The target was a Rap1a immunity protein domain-containing protein from Sphingomonadaceae.

Target sequence: MKVRYIVTIAVFCSASAASASMNAQLFYAKAVALEKKGMGAMLSKDLKPVMNEMKASGAAVKAENEAAKKLGSPLYCPPAKSGSMNSKQLLALFGAIPESRRKTINVQTAWKEILVKKFPC

Starting binder sequence: SEEELIERIKLAGEFFRMFADGFSPEEIKASFRLAGRILERAGFSPRIRRRMRRFLARVERGDFDLDDEEDVERLFADFERAFEED

Predicted starting complex, target first:
């Protein structure tokens, strides 16, 4: 095996260093509670972690799909325009995942599964 | 500090905007009333407090059609503008 392939594999593994993806059930419960608070969310210590998780997981899944597209096998095929899912729709799709599965996967995995199902190629 | 509070308020606004479709017009109004109460107690400058009161008065008198997505987007944009400098 060529050394360059080994280094490339290690770089891919290193690129996933943002491994602090929250448990999907924990995220879902916190996001639902924050949604109910409206602007009152400014008083919740959960606001920043939940917002950070949404941004990080969304970016990670998008990056994974972009890499897969460059290899000719995208994981999902979203609309060409910005007509992506709004957060209300996304949260509803999180809720549609059985609770037992939400307890066993992280937000990044759940987010990817949602997009793969909603936007098949 | 005032900057830290503005940051938290803008973050809460960004979050609430993401889920605004899940709220009735009355829930949106009630949420901004709550924000107004918090802001009055937070010790903002008189200028920011006046701008926020004017914004909230517009919300209460129905200047925004809260069933119209474009007006809801305008509502959140105008909210953020209340915290901008002169």

All structures and changes in binding described here are computational predictions, not experimental observations.

## Variant 1

With Ala12Leu + Glu14Lys + Asp21Leu, predicted affinity was much lower than for the starting binder, which was retained. Binder Ala12 had rested against target Met42, Glu14 had touched Met51 and formed a salt bridge with Lys55, and Asp21 had hydrogen-bonded to Asn86. The variant could not be placed reliably on the target. Repulsion between the new lysine and target Lys55 was a plausible cause, as was crowding at position 12.

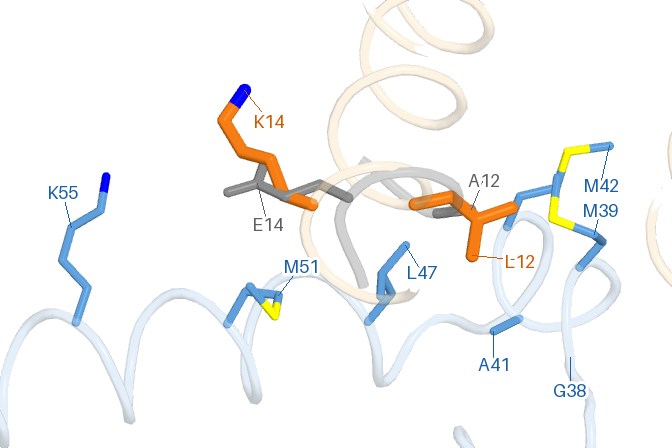
Ala12Leu and Glu14Lys near target Met42, Met51 and Lys55, with old side chains in gray, new ones in orange and target residues in blue. Here and below, any dashes link polar atoms that lie close in one sampled model; the description keeps to bonds found in a majority of the models.

## Variant 2

Leu11Phe + Glu14Asp came out far behind the starting binder in the prediction and was discarded. Leu11, in the binder's first helix, had lain against target Leu47, Lys48 and Met51, where a rigid aromatic ring may fit poorly. Aspartate kept the charge of Glu14 but, being one carbon shorter, may not reach target Lys55. No dependable bound structure emerged to distinguish these explanations.

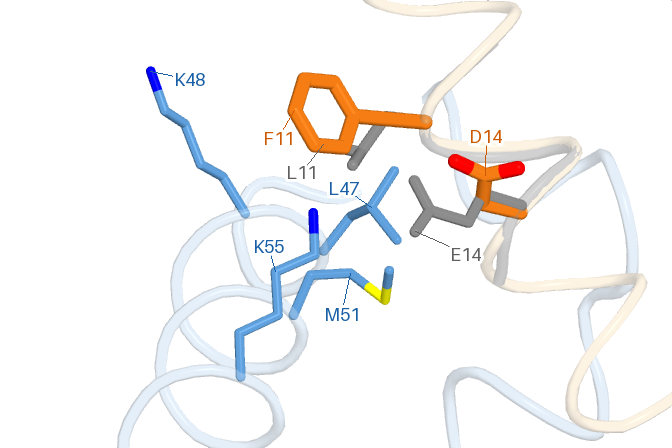
Leu11Phe and Glu14Asp superimposed on the earlier design's pose, beside target Leu47, Lys48, Met51 and Lys55.

## Variant 3

Phe23Leu left predicted affinity essentially unchanged and was not adopted. The phenylalanine, in a binder loop, had leaned on target Glu35, whereas leucine made no lasting contact. This suggested that the ring contributed little to the interface.

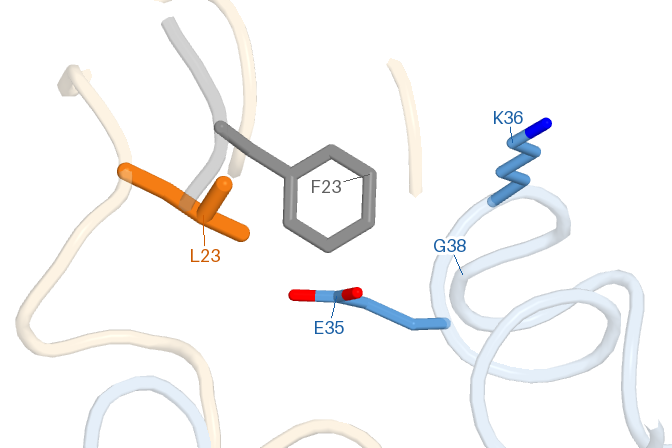
Phe23Leu with target Glu35, Lys36 and Gly38.

## Variant 4

Phe16Ser made the design much less likely to bind, by the model, so the starting binder stood. From the first helix, the phenylalanine had covered target Gly38 and Met39. Glycine leaves its backbone accessible to a flat ring, and methionine associates well with aromatic groups. Small, polar serine presumably could not supply that cover, and this substitution alone left the binder's placement uncertain.

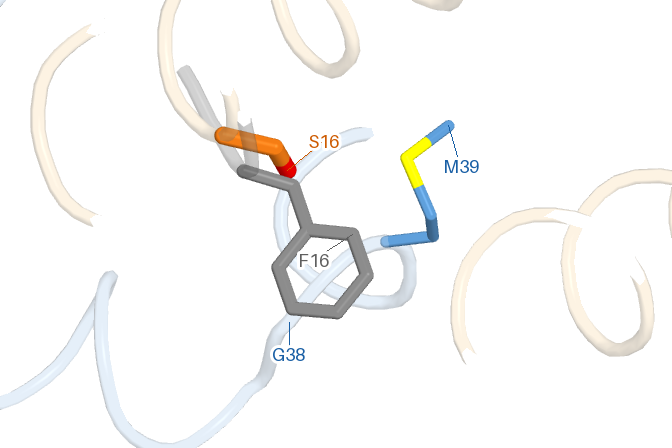
Phe16Ser beside target Gly38 and Met39.

## Variant 5

With Met18Gly, predicted affinity increased, giving a new best design so far. The methionine, late in the binder's first helix, had contacted target Met51 and Met54. Glycine gave up those contacts and formed a main-chain hydrogen bond with the backbone of target Ser87. Removing the side chain may have let the two backbones approach more closely, outweighing the loss of hydrophobic contact.

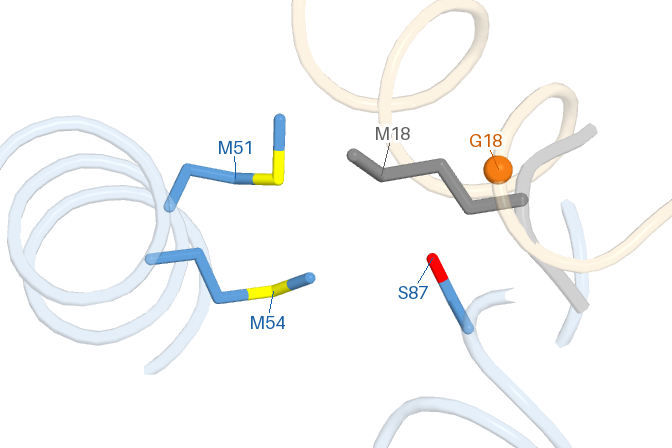
Met18Gly with target Met51, Met54 and Ser87.

## Variant 6

Adding Arg8Thr + Ala12Val to the Gly18 design lowered predicted affinity sharply, and neither substitution was kept. Binder Arg8 had hydrogen-bonded to the backbone of target Met42, while Ala12 sat against target Met39 and Met42. The model found no convincing arrangement for the variant. Valine may have been too bulky for that spot, and both new residues branch at the beta carbon, which helices generally disfavor.

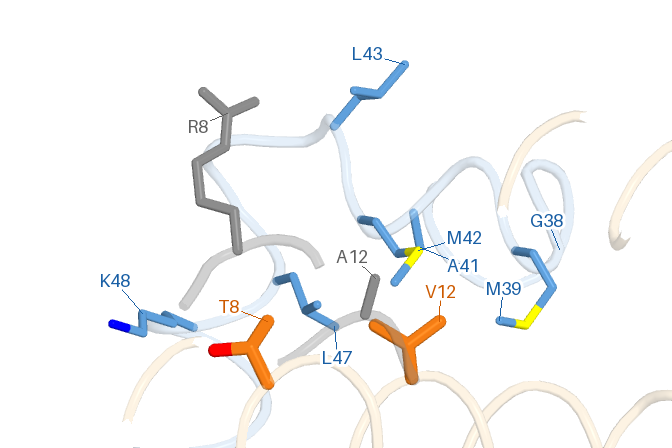
Arg8Thr and Ala12Val near target Met39, Met42, Leu43 and Lys48.

## Variant 7

Leu11Glu + Ala12Tyr + Phe32Ile fell far behind the best design so far in the prediction and was set aside. Binder Leu11 had met a largely nonpolar surface formed by target Leu47, Lys48 and Met51, and both Ala12 and the second helix's Phe32 had touched target Met39. Burying a charge at position 11 or forcing a large ring into position 12 could each be costly, but the complex was too uncertain to show either.

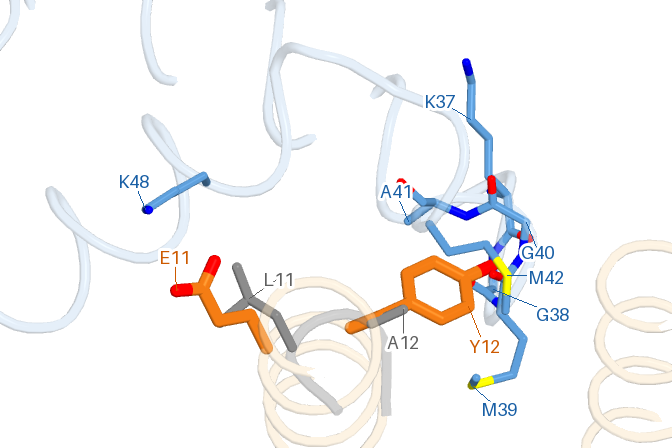
Leu11Glu and Ala12Tyr superimposed on the earlier design's pose, with target Met39, Met42 and Lys48.

## Variant 8

For Glu7Asn + Phe16Trp + Phe79Tyr, predicted affinity was far lower, and the Gly18 design remained in place. Binder Glu7 had formed a salt bridge with target Lys48, which neutral asparagine cannot reproduce. Phe16 and Phe79, the latter in the binder's fourth helix, had both contacted target Met39, so larger or more polar rings may have disturbed the fit around it. The variant had no well-defined binding mode, and the cause remained unresolved.

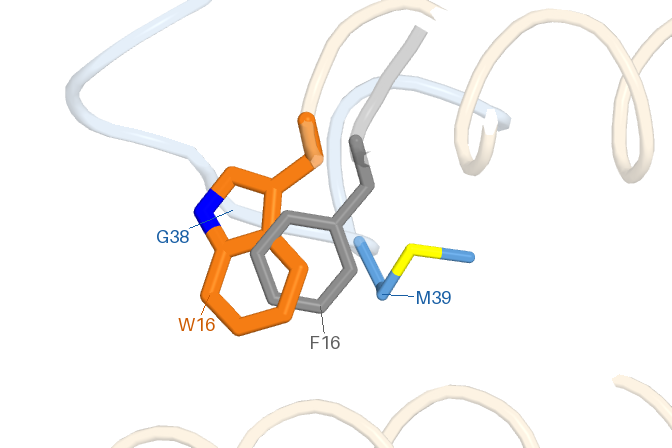
Phe16Trp beside target Gly38 and Met39.

## Variant 9

Asp67Glu decreased predicted affinity and was not carried forward. The substitution lengthened an acidic side chain in a binder loop. Neither residue consistently touched the target, so the contacts did not explain the result.

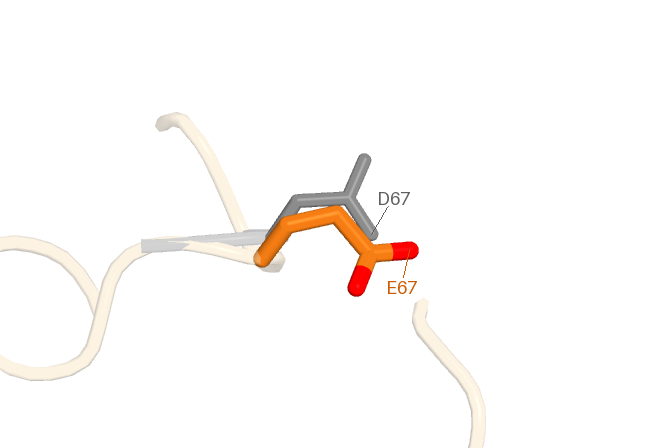
Asp67Glu, with the old binder superimposed on the new pose and no target residue near enough to be drawn.

## Variant 10

Arg8Asn + Ile9Ala + Ser31Gln came out ahead in the prediction, and all three joined Gly18 in the best design so far. Binder Asn8 lay against target Met42 in place of arginine's hydrogen bond to its backbone, and Ala9 made fuller contact with Met42 than isoleucine had. In the second helix, Gln31 preserved serine's hydrogen bond to the backbone of target Met39, though not its packing.

Elsewhere, binder Glu7 settled against target Lys48 and binder Leu39 against target Met42, while Phe32 parted from target Met39. A smaller residue at position 9 may have let target Met42 sit deeper between the helices, but no substitution was tested alone.

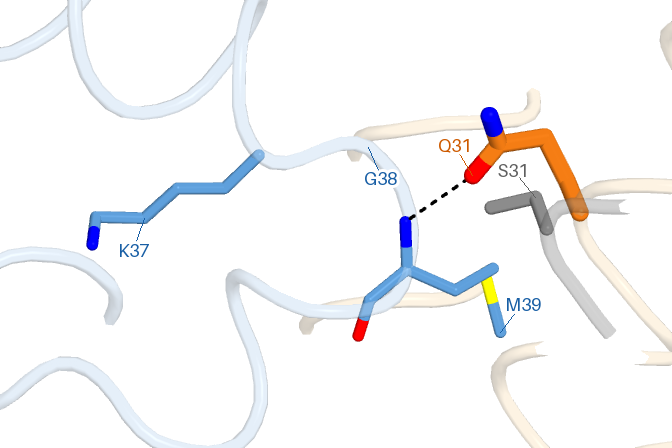
Ser31Gln with target Lys37, Gly38 and Met39.

## Variant 11

Ala12Trp + Gly18Asn + Ala35Thr was far less likely to bind, by the model, and was dropped. Where binder Ala12 had touched target Met42, tryptophan also spread over Gly38, Met39 and Ala41 and hydrogen-bonded to the Gly38 backbone. Asn18 formed hydrogen bonds with target Ser87, which glycine by then only grazed, and Thr35 kept alanine's contact with target Met39.

Binder Gln31 and Ile38 gained contacts too, but Phe16 and Phe79 both lost target Met39, and Asn8 lost Met42. The added bulk may therefore have displaced interactions more valuable than those it created.

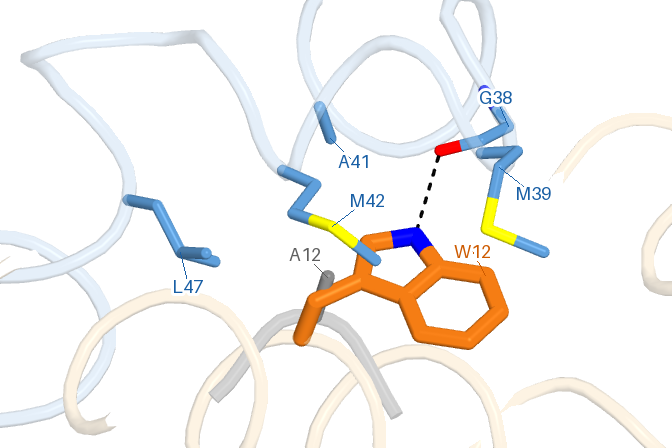
Ala12Trp among target Gly38, Met39, Ala41 and Met42.

## Variant 12

Predicted affinity was higher with Leu5Met + Phe16Tyr + Leu39Ile, which became the best design so far. Binder Tyr16 maintained the aromatic contact with target Met39, position 5 had no stable contact before or after, and Ile39 only brushed target Met42, against which leucine had rested. Binder Phe15 gained contact with target Met54, while Asn8 lost Met42. These small shifts did not clearly account for the gain.

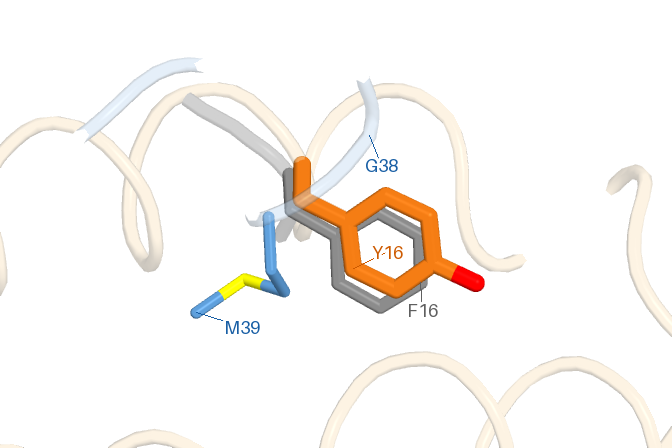
Phe16Tyr beside target Gly38 and Met39.

## Variant 13

Ala9Val + Glu14Asp + Phe15Ala produced a large decrease in predicted affinity and was rejected. Binder Phe15 had occupied a broad, mostly hydrophobic site lined by target Leu34, Glu35, Leu47, Met51 and Met54, whereas alanine merely skimmed Ser87. Asp14 lost both the contact with target Met51 and the salt bridge to Lys55, and a backbone hydrogen bond between binder Gly18 and target Lys88 disappeared. Because Val9 still met target Met42, the vacated site and the shortened acid were the likelier causes.

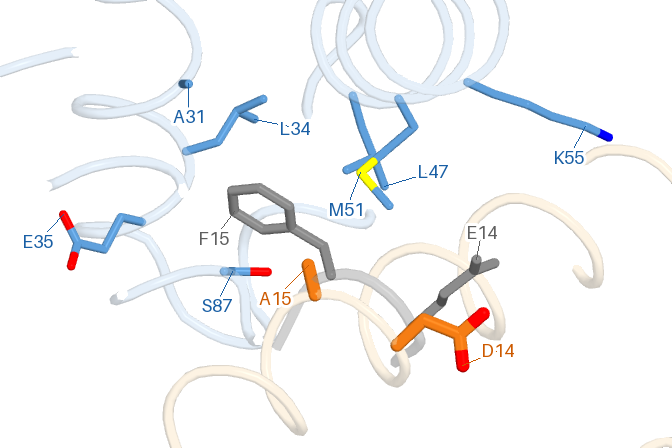
Glu14Asp and Phe15Ala with target Leu34, Glu35, Leu47, Met51 and Lys55.

## Variant 14

In the prediction, Glu14Leu + Leu34Met + Ala35Phe came out far behind, leaving the best design so far unchanged. Binder Leu14 could not form the salt bridge to target Lys55 and scarcely reached Met51. In the second helix, Met34 engaged target Met39 where leucine had only grazed Lys37 and Gly40, and Phe35 added Met42 to alanine's contact with Met39.

Binder Ala12 and Phe44 also gained contacts in that region, but Phe15 lost target Met54. Extra packing around target Met39 and Met42 apparently did not make up for losses along the helix bearing Lys55.

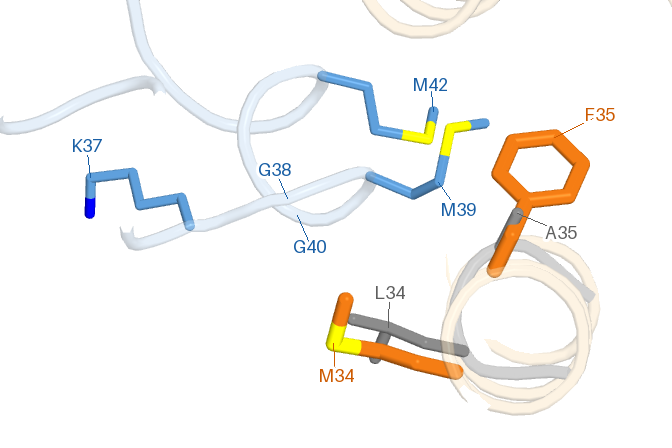
Leu34Met and Ala35Phe near target Lys37, Met39, Gly40 and Met42.

## Variant 15

Gly13Ala + Phe23Lys made the design more likely to bind, by the model, and both substitutions were carried forward. Binder Ala13 rested against target Met39, which glycine had hardly reached, while loop position 23 had no persistent contact in either design. Binder Asn8 regained target Met42 and Ala12 picked up Ala41, although Phe15 lost Leu47 and Gly18 lost its hydrogen bond with Ser87. The added methyl group may have filled a small gap and steadied the first helix, but a contribution from Lys23 could not be excluded.

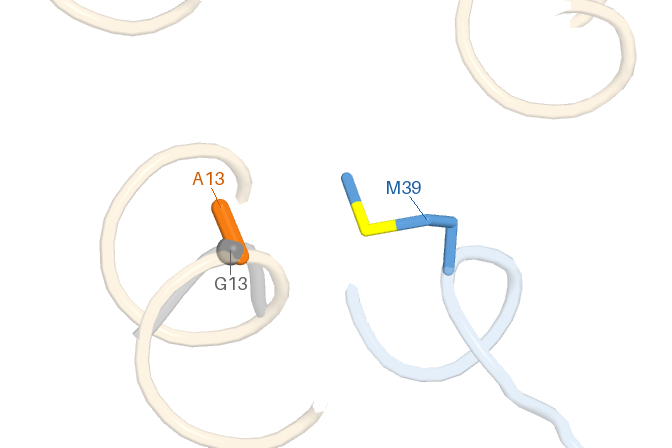
Gly13Ala beside target Met39.

## Variant 16

Predicted affinity decreased steeply with Glu7Tyr + Ala9Leu + Ala13Ile, and none was retained. Binder Tyr7 still lay along target Lys48 but lacked the salt bridge. Leu9 stayed on target Met42, whereas Ile13, despite its size, made less contact with Met39 than alanine had. Binder Asn8 and Ala12 lost target Met42 and Ala41, respectively, while Phe15 gained Leu47 and Phe44 gained Met42. The larger side chains may have shifted the first helix, compounding the lost charge pair.

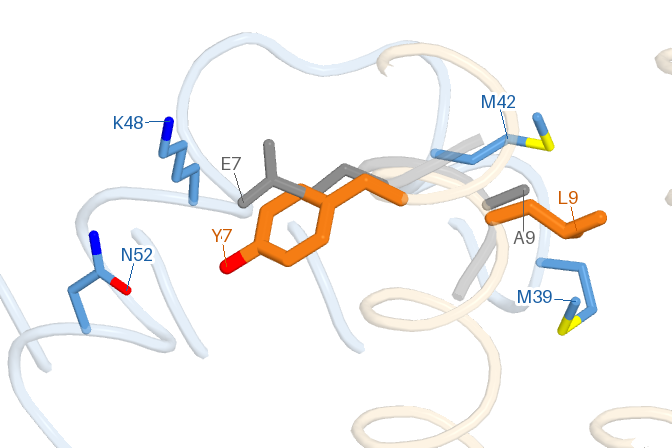
Glu7Tyr and Ala9Leu with target Met39, Met42, Lys48 and Asn52.

## Variant 17

Pro46Glu came out about level with the best design so far in the prediction and was not adopted. Neither proline nor glutamate at this site in the binder's third helix had a lasting contact with the target, consistent with a position outside the interface.

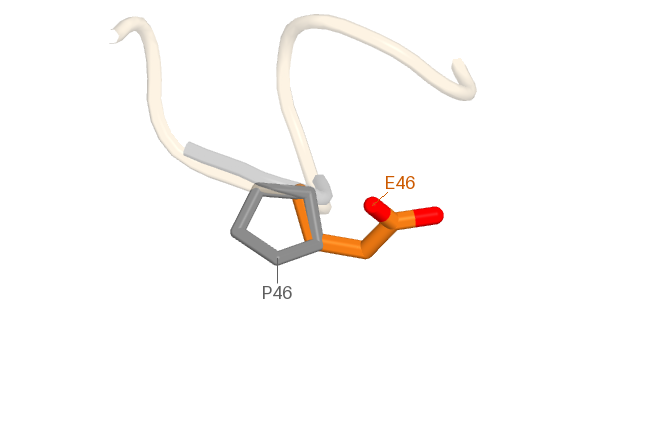
Pro46Glu, with no target residue near enough to be drawn.

## Final design

The best design overall was variant 15, whose predicted affinity was much higher than that of the starting binder and whose interface was modelled with confidence. It carried Leu5Met + Arg8Asn + Ile9Ala + Gly13Ala + Phe16Tyr + Met18Gly + Phe23Lys + Ser31Gln + Leu39Ile.

Final binder sequence: SEEEMIENAKLAAEFYRGFADGKSPEEIKAQFRLAGRIIERAGFSPRIRRRMRRFLARVERGDFDLDDEEDVERLFADFERAFEED

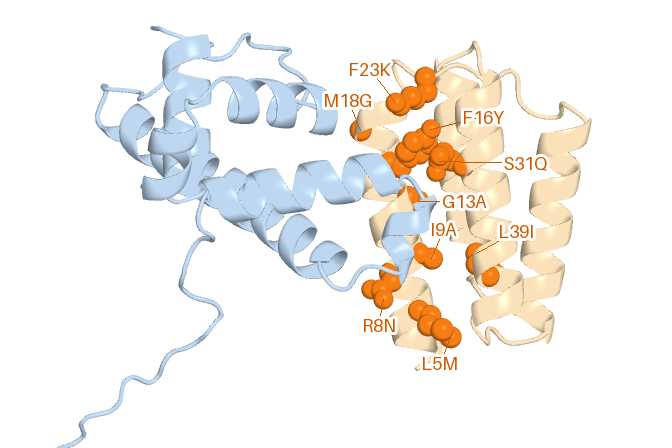
The final complex, with the target in pale blue, the binder in pale orange and side chains that differ from the start as orange spheres.

## What the predictions favored

The predictions favored a binder whose first helix lay close against a methionine-rich target surface. Binder Leu11 covered target Leu47, Lys48 and Met51, Phe15 filled the site around Leu34, Met51 and Met54, and Phe19, which was never varied, contacted Glu35, Ser87, Lys88 and Leu91. Beside these hydrophobic residues, glutamates at binder positions 7 and 14 paired with target Lys48 and Lys55. Every variant that replaced either glutamate fell far behind, even with aspartate at 14, although each carried other substitutions.

Around target Met39 and Met42, the model preferred alanines at binder positions 9, 12, 13 and 35, bordered by hydrophobic Ile38 and Phe79, a phenylalanine or tyrosine at 16, and a side chain at 31 able to hydrogen-bond to the target backbone. Glycine at binder position 18, next to the backbone of target Ser87 and Lys88, was the only predicted gain traced to a single substitution.

The clearest thing to avoid was serine in place of the ring at binder position 16. Variants with several substitutions also argued, less directly, against enlarging the alanines, removing the Phe15 ring, or putting a charge or a ring at position 11. Additional contacts did not by themselves raise predicted affinity: the model favored small residues where the chains approached closely, with the aromatic contacts and salt bridges intact.